Side-chain changes in a minibinder against bacterial cytosine deaminase

The target is a bacterial cytosine deaminase, an enzyme that converts cytosine to uracil. The site consists of a β-strand, the helix preceding it and the adjoining loops. All effects on binding described here come from structure prediction, as do the structures themselves, and none from a laboratory experiment.

Target sequence: MSGTLSDQHLLAEALEEARKGVASGGMPFGAVLVIGDRIVSRGHNRQIQDGDFLAHAEMTCLGAFLKSHPGPLKGDVVLAATEAPCPMCAGAAIVAGVSRIVIGETHHYSGAHDWLQTQEVELAVYQDPACIDLVTEFRRDHADRWNRFSAG

Starting binder, 64 residues: MSKTILYDPNGKPSAVEIRDPDVGAVVINMPPTPISLEELIKRAEEEFAKKRREYERRKHLGER

In the starting design, the binder's first strand pairs with the target strand, with Lys3, Ile5 and Tyr7 making backbone hydrogen bonds along target Leu123 and Val125. Binder Ser2 and Thr4, together with Glu17 and Arg19 on the second strand, surround Gln117 of the target helix. Each round modifies the current lead, the best design so far, and is compared with it.

Round 1. The binder loop change p.Pro9Thr is predicted to be beneficial. Both proline and threonine only graze target Gln127 and Pro129, so the contacts do not explain the gain. Removing the proline ring may let the loop adopt a more comfortable shape. Thr9 is carried forward.

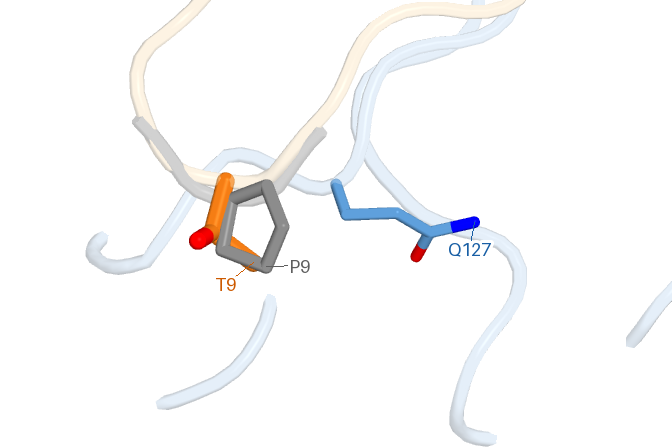
The change p.Pro9Thr near target Gln127, with the old side chain in gray, the new one in orange and the target in blue. Each close-up shows one of several predicted models, with close polar atoms joined by dashes; the text follows the consensus of the predictions, so the two can differ.

Round 2. With p.Val16Ala and p.Glu17Leu together on the second strand, computed binding goes down. Position 16 has no consistent target contact in either form. Leu17 rests against target Gln117 but cannot hydrogen-bond to it as glutamate does, and binder Thr4 also loses its bond to Gln117. These polar losses are a plausible cause, although this round cannot separate the changes. Neither is kept.

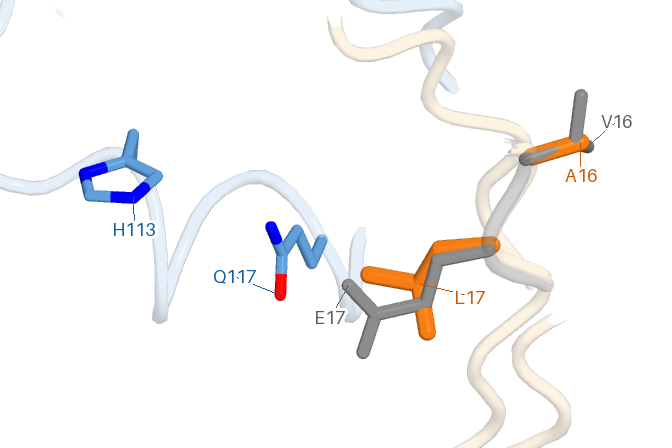
The changes p.Glu17Leu and p.Val16Ala, with target His113 and Gln117.

Round 3. The change p.Pro32Glu is predicted to be neutral. This binder loop position makes no lasting contact with the target as proline or glutamate, so the added charge has no evident partner there. The current lead keeps Pro32.

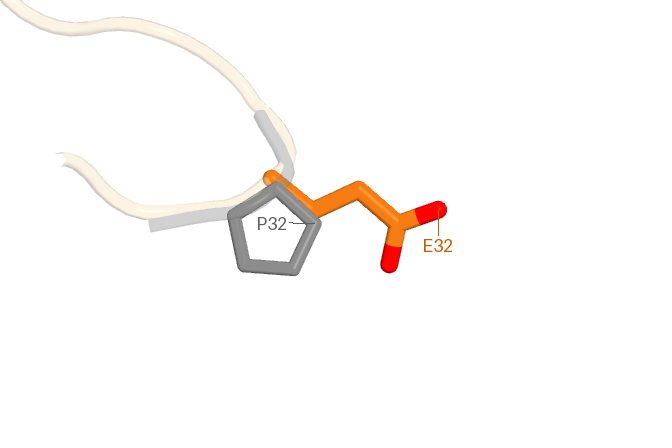
The change p.Pro32Glu, with no target residue near enough to show.

Round 4. Computed binding stays about level with p.Lys3Arg. Arginine preserves the strand's backbone bond to target Leu123 and adds a salt bridge to target Glu122, while binder Ser2 moves its hydrogen bond from the backbone of target Gln117 to that of Val121. The charge pair may gain little over contact with water. Lys3 stays.

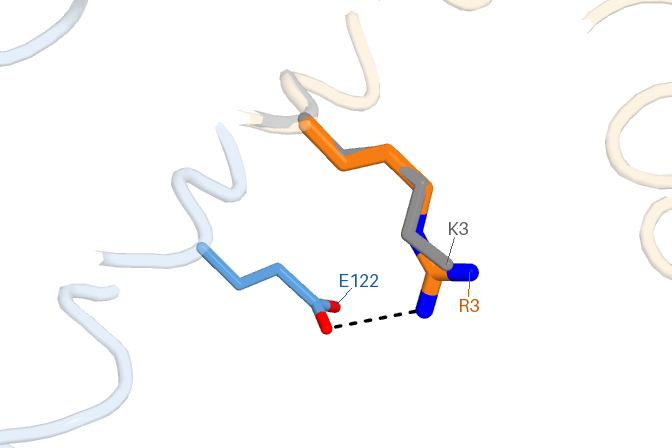
The change p.Lys3Arg beside target Glu122.

Round 5. Shortening a first-strand side chain through p.Ile5Val is predicted to be neutral. The bonds to target Leu123 and Val125 belong to the backbone and persist, and binder Ser2 again switches to target Val121. Isoleucine and valine are both β-branched and suit a strand, which probably makes them interchangeable here. The current lead is unchanged.

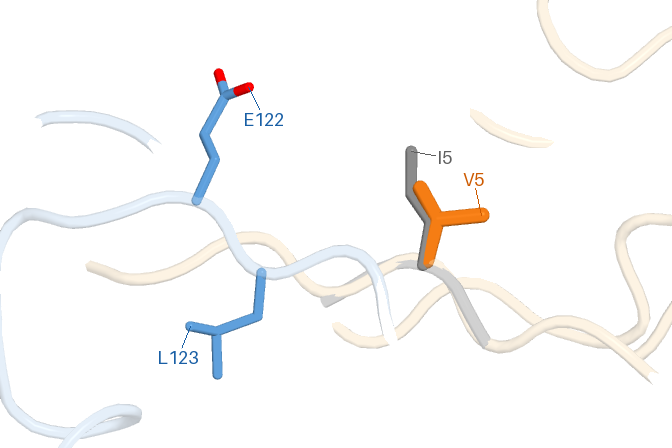
The change p.Ile5Val, with target Glu122 and Leu123.

Round 6. Near the start of the first strand, p.Ser2Tyr is predicted to weaken binding. Serine lies against target Gln117 and bonds to its backbone, whereas tyrosine bonds to target Glu120 and packs against Glu120 and Val121. New contacts elsewhere include a salt bridge from binder Lys3 to target Glu122, but binder Met1 loses its bond to Glu120 and binder Tyr7 leaves target Ala124. The bulky ring appears to unsettle the strand, and Ser2 is retained.

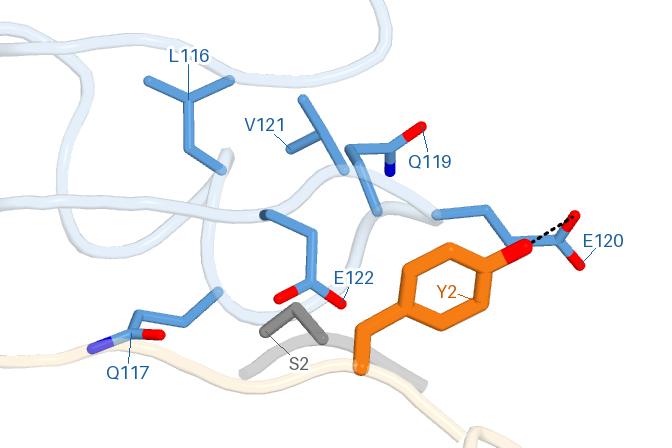
The change p.Ser2Tyr among target Gln117, Glu120, Val121 and Glu122.

Round 7. Computed binding falls sharply with p.Tyr7Ile. Tyr7 lies across target Ala124, Val125 and Tyr126 and shares a backbone bond with Val125. The isoleucine variant cannot be placed reliably on the target, so its contacts are unknown. A branched aliphatic group may be a poor substitute for the flat ring. The change is dropped.

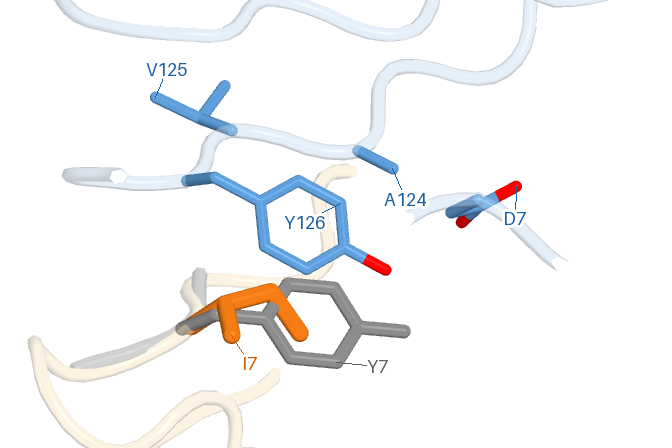
The change p.Tyr7Ile, with target Asp7, Ala124, Val125 and Tyr126.

Round 8. The change p.Glu17Tyr is predicted to be strongly deleterious. It replaces a hydrogen-bond partner of target Gln117 with a large aromatic residue, and no dependable binding arrangement emerges. Crowding around Gln117 is a possible reason, though there are no contacts to confirm it. Glu17 remains.

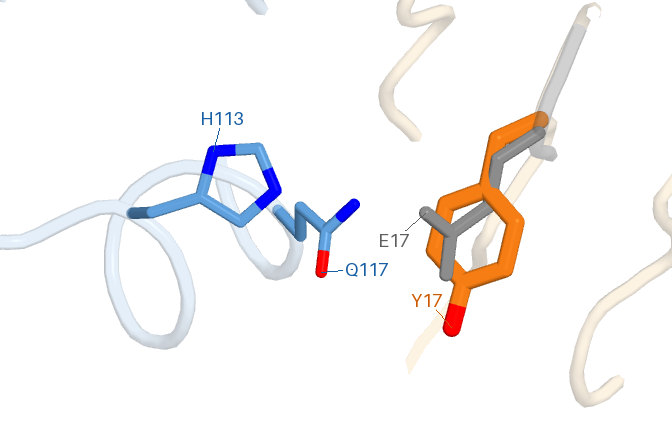
The change p.Glu17Tyr near target His113 and Gln117.

Round 9. On its own, p.Glu17Leu is predicted to weaken binding. As in round 2, nonpolar contact replaces the hydrogen bond to target Gln117, and the bond from binder Thr4 disappears too. Leucine thus produces a loss without p.Val16Ala, suggesting that Glu17 helps orient Gln117 for Thr4. The current lead stands.

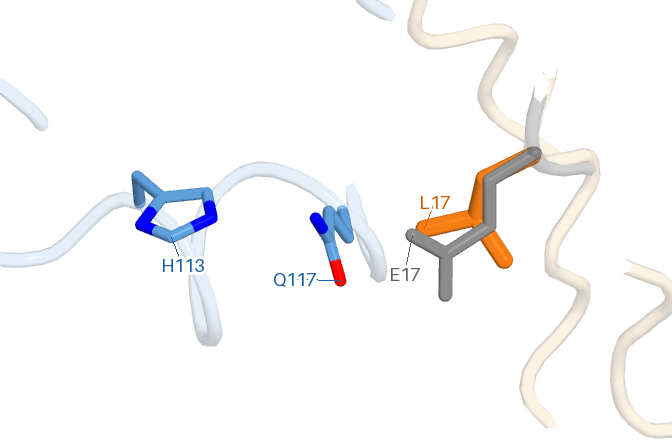
The change p.Glu17Leu near target His113 and Gln117.

Round 10. A large drop in computed binding follows p.Tyr7Trp. In place of tyrosine's defined fit along target Ala124 to Tyr126, the prediction offers no trustworthy position for the binder. Aromatic character alone seems insufficient, perhaps because the indole is too large for this surface. Tyr7 is kept.

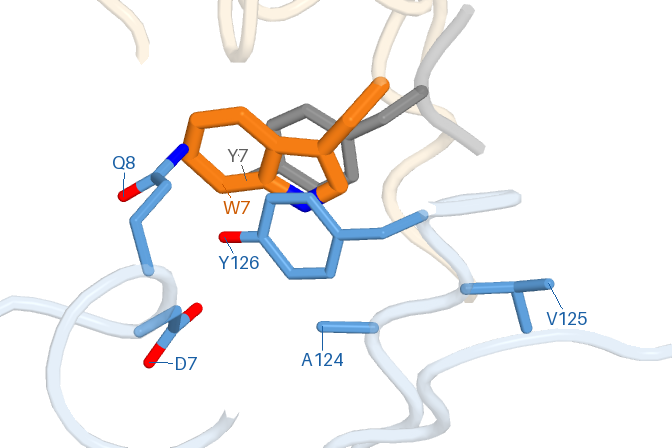
The change p.Tyr7Trp, with target Asp7, Gln8 and Ala124 to Tyr126.

Round 11. Combining p.Ile5Val with p.Arg19Ser is predicted to strengthen binding. Val5 maintains the strand pairing, and binder Ser2 shifts its bond to the backbone of target Val121. In the current lead Arg19 hydrogen-bonds to target Gln117; Ser19 bonds to that residue's backbone and still lies against it. Since p.Ile5Val alone is neutral, the gain probably involves Ser19, by itself or with Val5. A short side chain may cost less to immobilize than arginine. Both changes are carried forward.

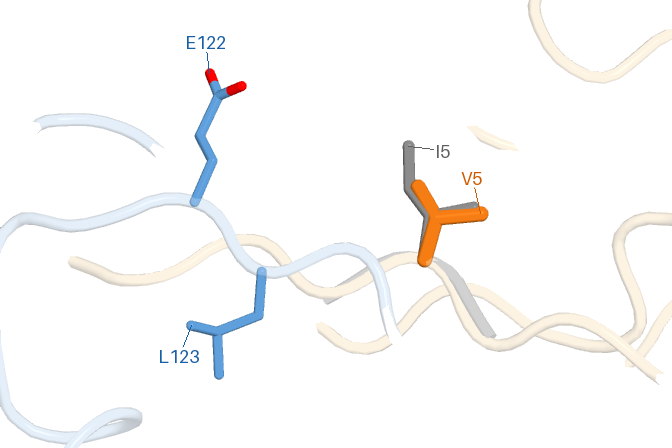
The change p.Ile5Val beside target Glu122 and Leu123.

Round 12. Computed binding goes up with p.Leu6Tyr on the first strand. Leucine contacts only target Val125, whereas tyrosine also reaches His113 on the target helix, packing against it and forming a hydrogen bond. Linking strand and helix in this way appears to outweigh the packing lost between binder Tyr7 and target Val125, and between binder Ser19 and target Gln117. Tyr6 joins the current lead.

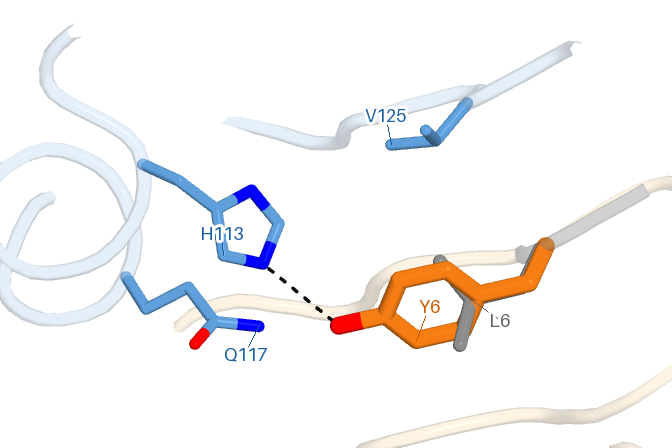
The change p.Leu6Tyr, with target His113, Gln117 and Val125.

Round 13. Together, p.Asp8Ser and p.Glu17Asp are predicted to be strongly deleterious. In the current lead, loop residue Asp8 only brushes target Gln127, while Glu17 bonds to target Gln117. The variant has no reliable placement. Asp17 may be too short to reach, or Asp8 may support the binder loop, but the effects cannot be separated. Both changes are discarded.

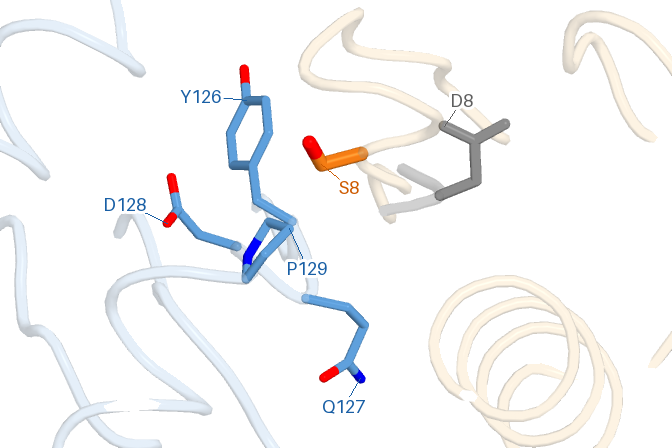
The change p.Asp8Ser, with target Tyr126, Gln127, Asp128 and Pro129.

Round 14. The change p.Ser2Val is predicted to be deleterious. Valine touches target Gln117 and Gln119 but lacks the hydroxyl with which serine bonds to the backbone of target Val121. The added packing apparently fails to replace that bond, so Ser2 stays.

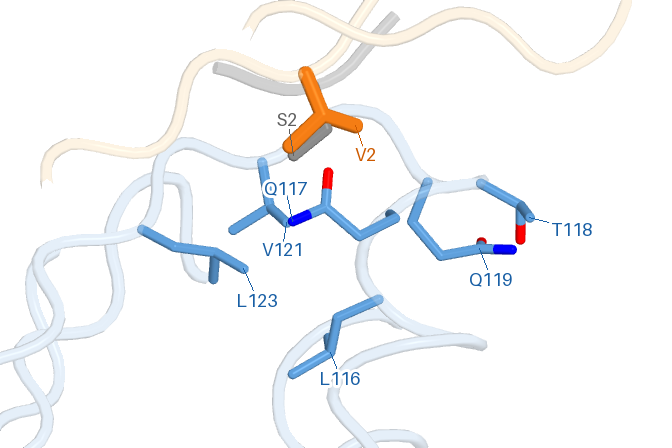
The change p.Ser2Val among target Gln117, Gln119 and Val121.

Round 15. With p.Lys3His, computed binding goes down. The backbone bond to target Leu123 survives, so contacts at position 3 do not account for the result. Binder Ser19 does lose its bond to the backbone of target Gln117, which may indicate an indirect effect on the second strand. Lys3 is retained.

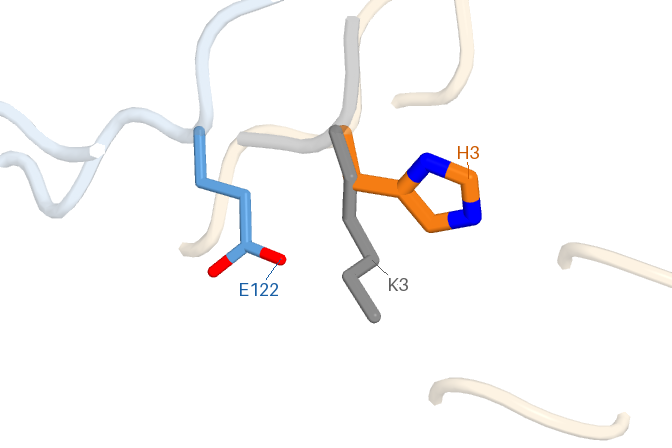
The change p.Lys3His beside target Glu122.

Round 16. The pair p.Tyr6Phe and p.Asp8Pro is predicted to weaken binding greatly. Lacking the hydroxyl, Phe6 stays against target Val125 but neither bonds to nor packs with target His113. Binder Thr4 also loses its bond to target Gln117. Pro8 skims target Gln127 as aspartate does, yet could distort the loop. Either change may contribute, and neither is kept.

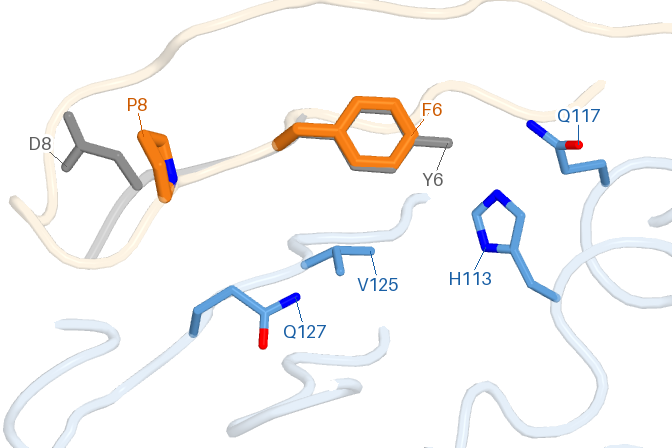
The changes p.Tyr6Phe and p.Asp8Pro, with target His113, Gln117, Val125 and Gln127.

Round 17. Applied to the current lead, p.Ser2Tyr again lowers computed binding. The ring lies along target Thr118, Gln119 and Glu120, giving up serine's contacts with target Gln117 and Val121. As in round 6, binder Lys3 gains a salt bridge to target Glu122 while binder Met1 loses its bond to Glu120. This position seems to suit a small polar residue, and serine remains.

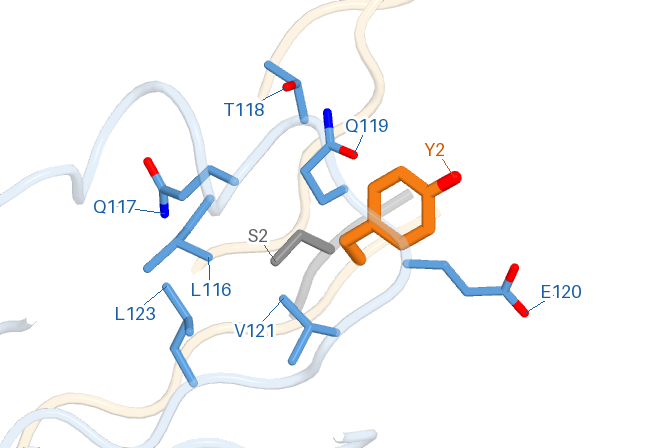
The change p.Ser2Tyr among target Gln117, Thr118, Gln119, Glu120 and Val121.

Round 18. The change p.Glu17Gln leaves computed binding essentially unaltered. Glutamine has the same reach as glutamate and preserves the hydrogen bond to target Gln117, suggesting that length and polarity matter more here than charge. The current lead keeps Glu17.

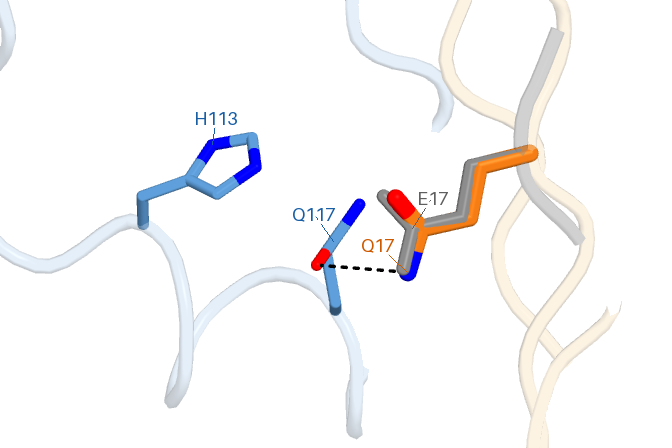
The change p.Glu17Gln near target His113 and Gln117.

Round 19. Weaker binding is predicted for p.Tyr7Ser. Serine retains the backbone bond to target Val125 and contact with target Tyr126, but no longer reaches target Ala124. A small residue seems to allow strand pairing while covering less surface, whereas isoleucine and tryptophan may disturb the fit itself. The change is not adopted.

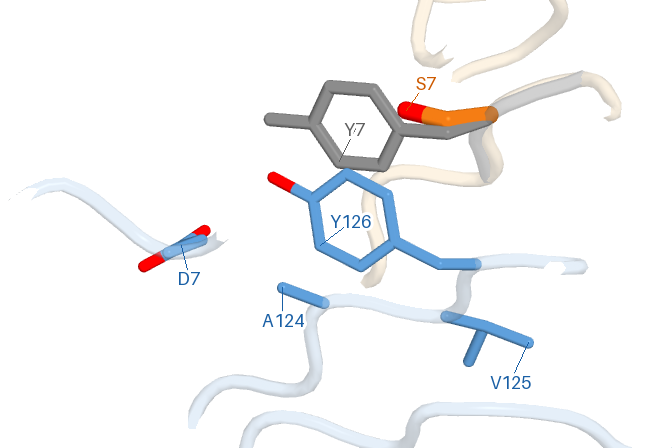
The change p.Tyr7Ser, with target Asp7, Ala124, Val125 and Tyr126.

The best design overall is the lead from round 12, which carries p.Ile5Val, p.Leu6Tyr, p.Pro9Thr and p.Arg19Ser. Its computed binding is far better than that of the starting design, and its interface is predicted with confidence.

Final binder: MSKTVYYDTNGKPSAVEISDPDVGAVVINMPPTPISLEELIKRAEEEFAKKRREYERRKHLGER

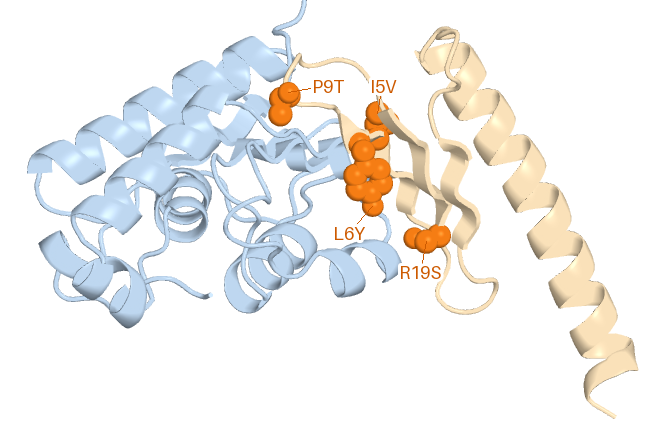
The final complex, with the target in pale blue, the binder in pale orange and side chains that differ from the start as orange spheres.

Against this target, the predictions favor a binder strand whose backbone at positions 3, 5 and 7 pairs with target Leu123 and Val125. Valine or isoleucine serves at position 5, and lysine or arginine at position 3, where an added salt bridge brings no clear benefit. Tyrosine is preferred at position 6, spanning target His113 and Val125, and at position 7, covering target Ala124 and Tyr126. In the following loop, threonine is favored over proline at position 9.

Around target Gln117, the predictions favor polar side chains of suitable length: serine at position 2, the hydrogen-bonding Thr4, glutamate or glutamine at position 17, and serine at position 19, which is tested only alongside Val5. They disfavor tyrosine or valine at position 2, histidine at 3, isoleucine, tryptophan or serine at 7, and leucine or tyrosine at 17. The combinations of Ser8 with Asp17 and of Phe6 with Pro8 are also predicted to be costly.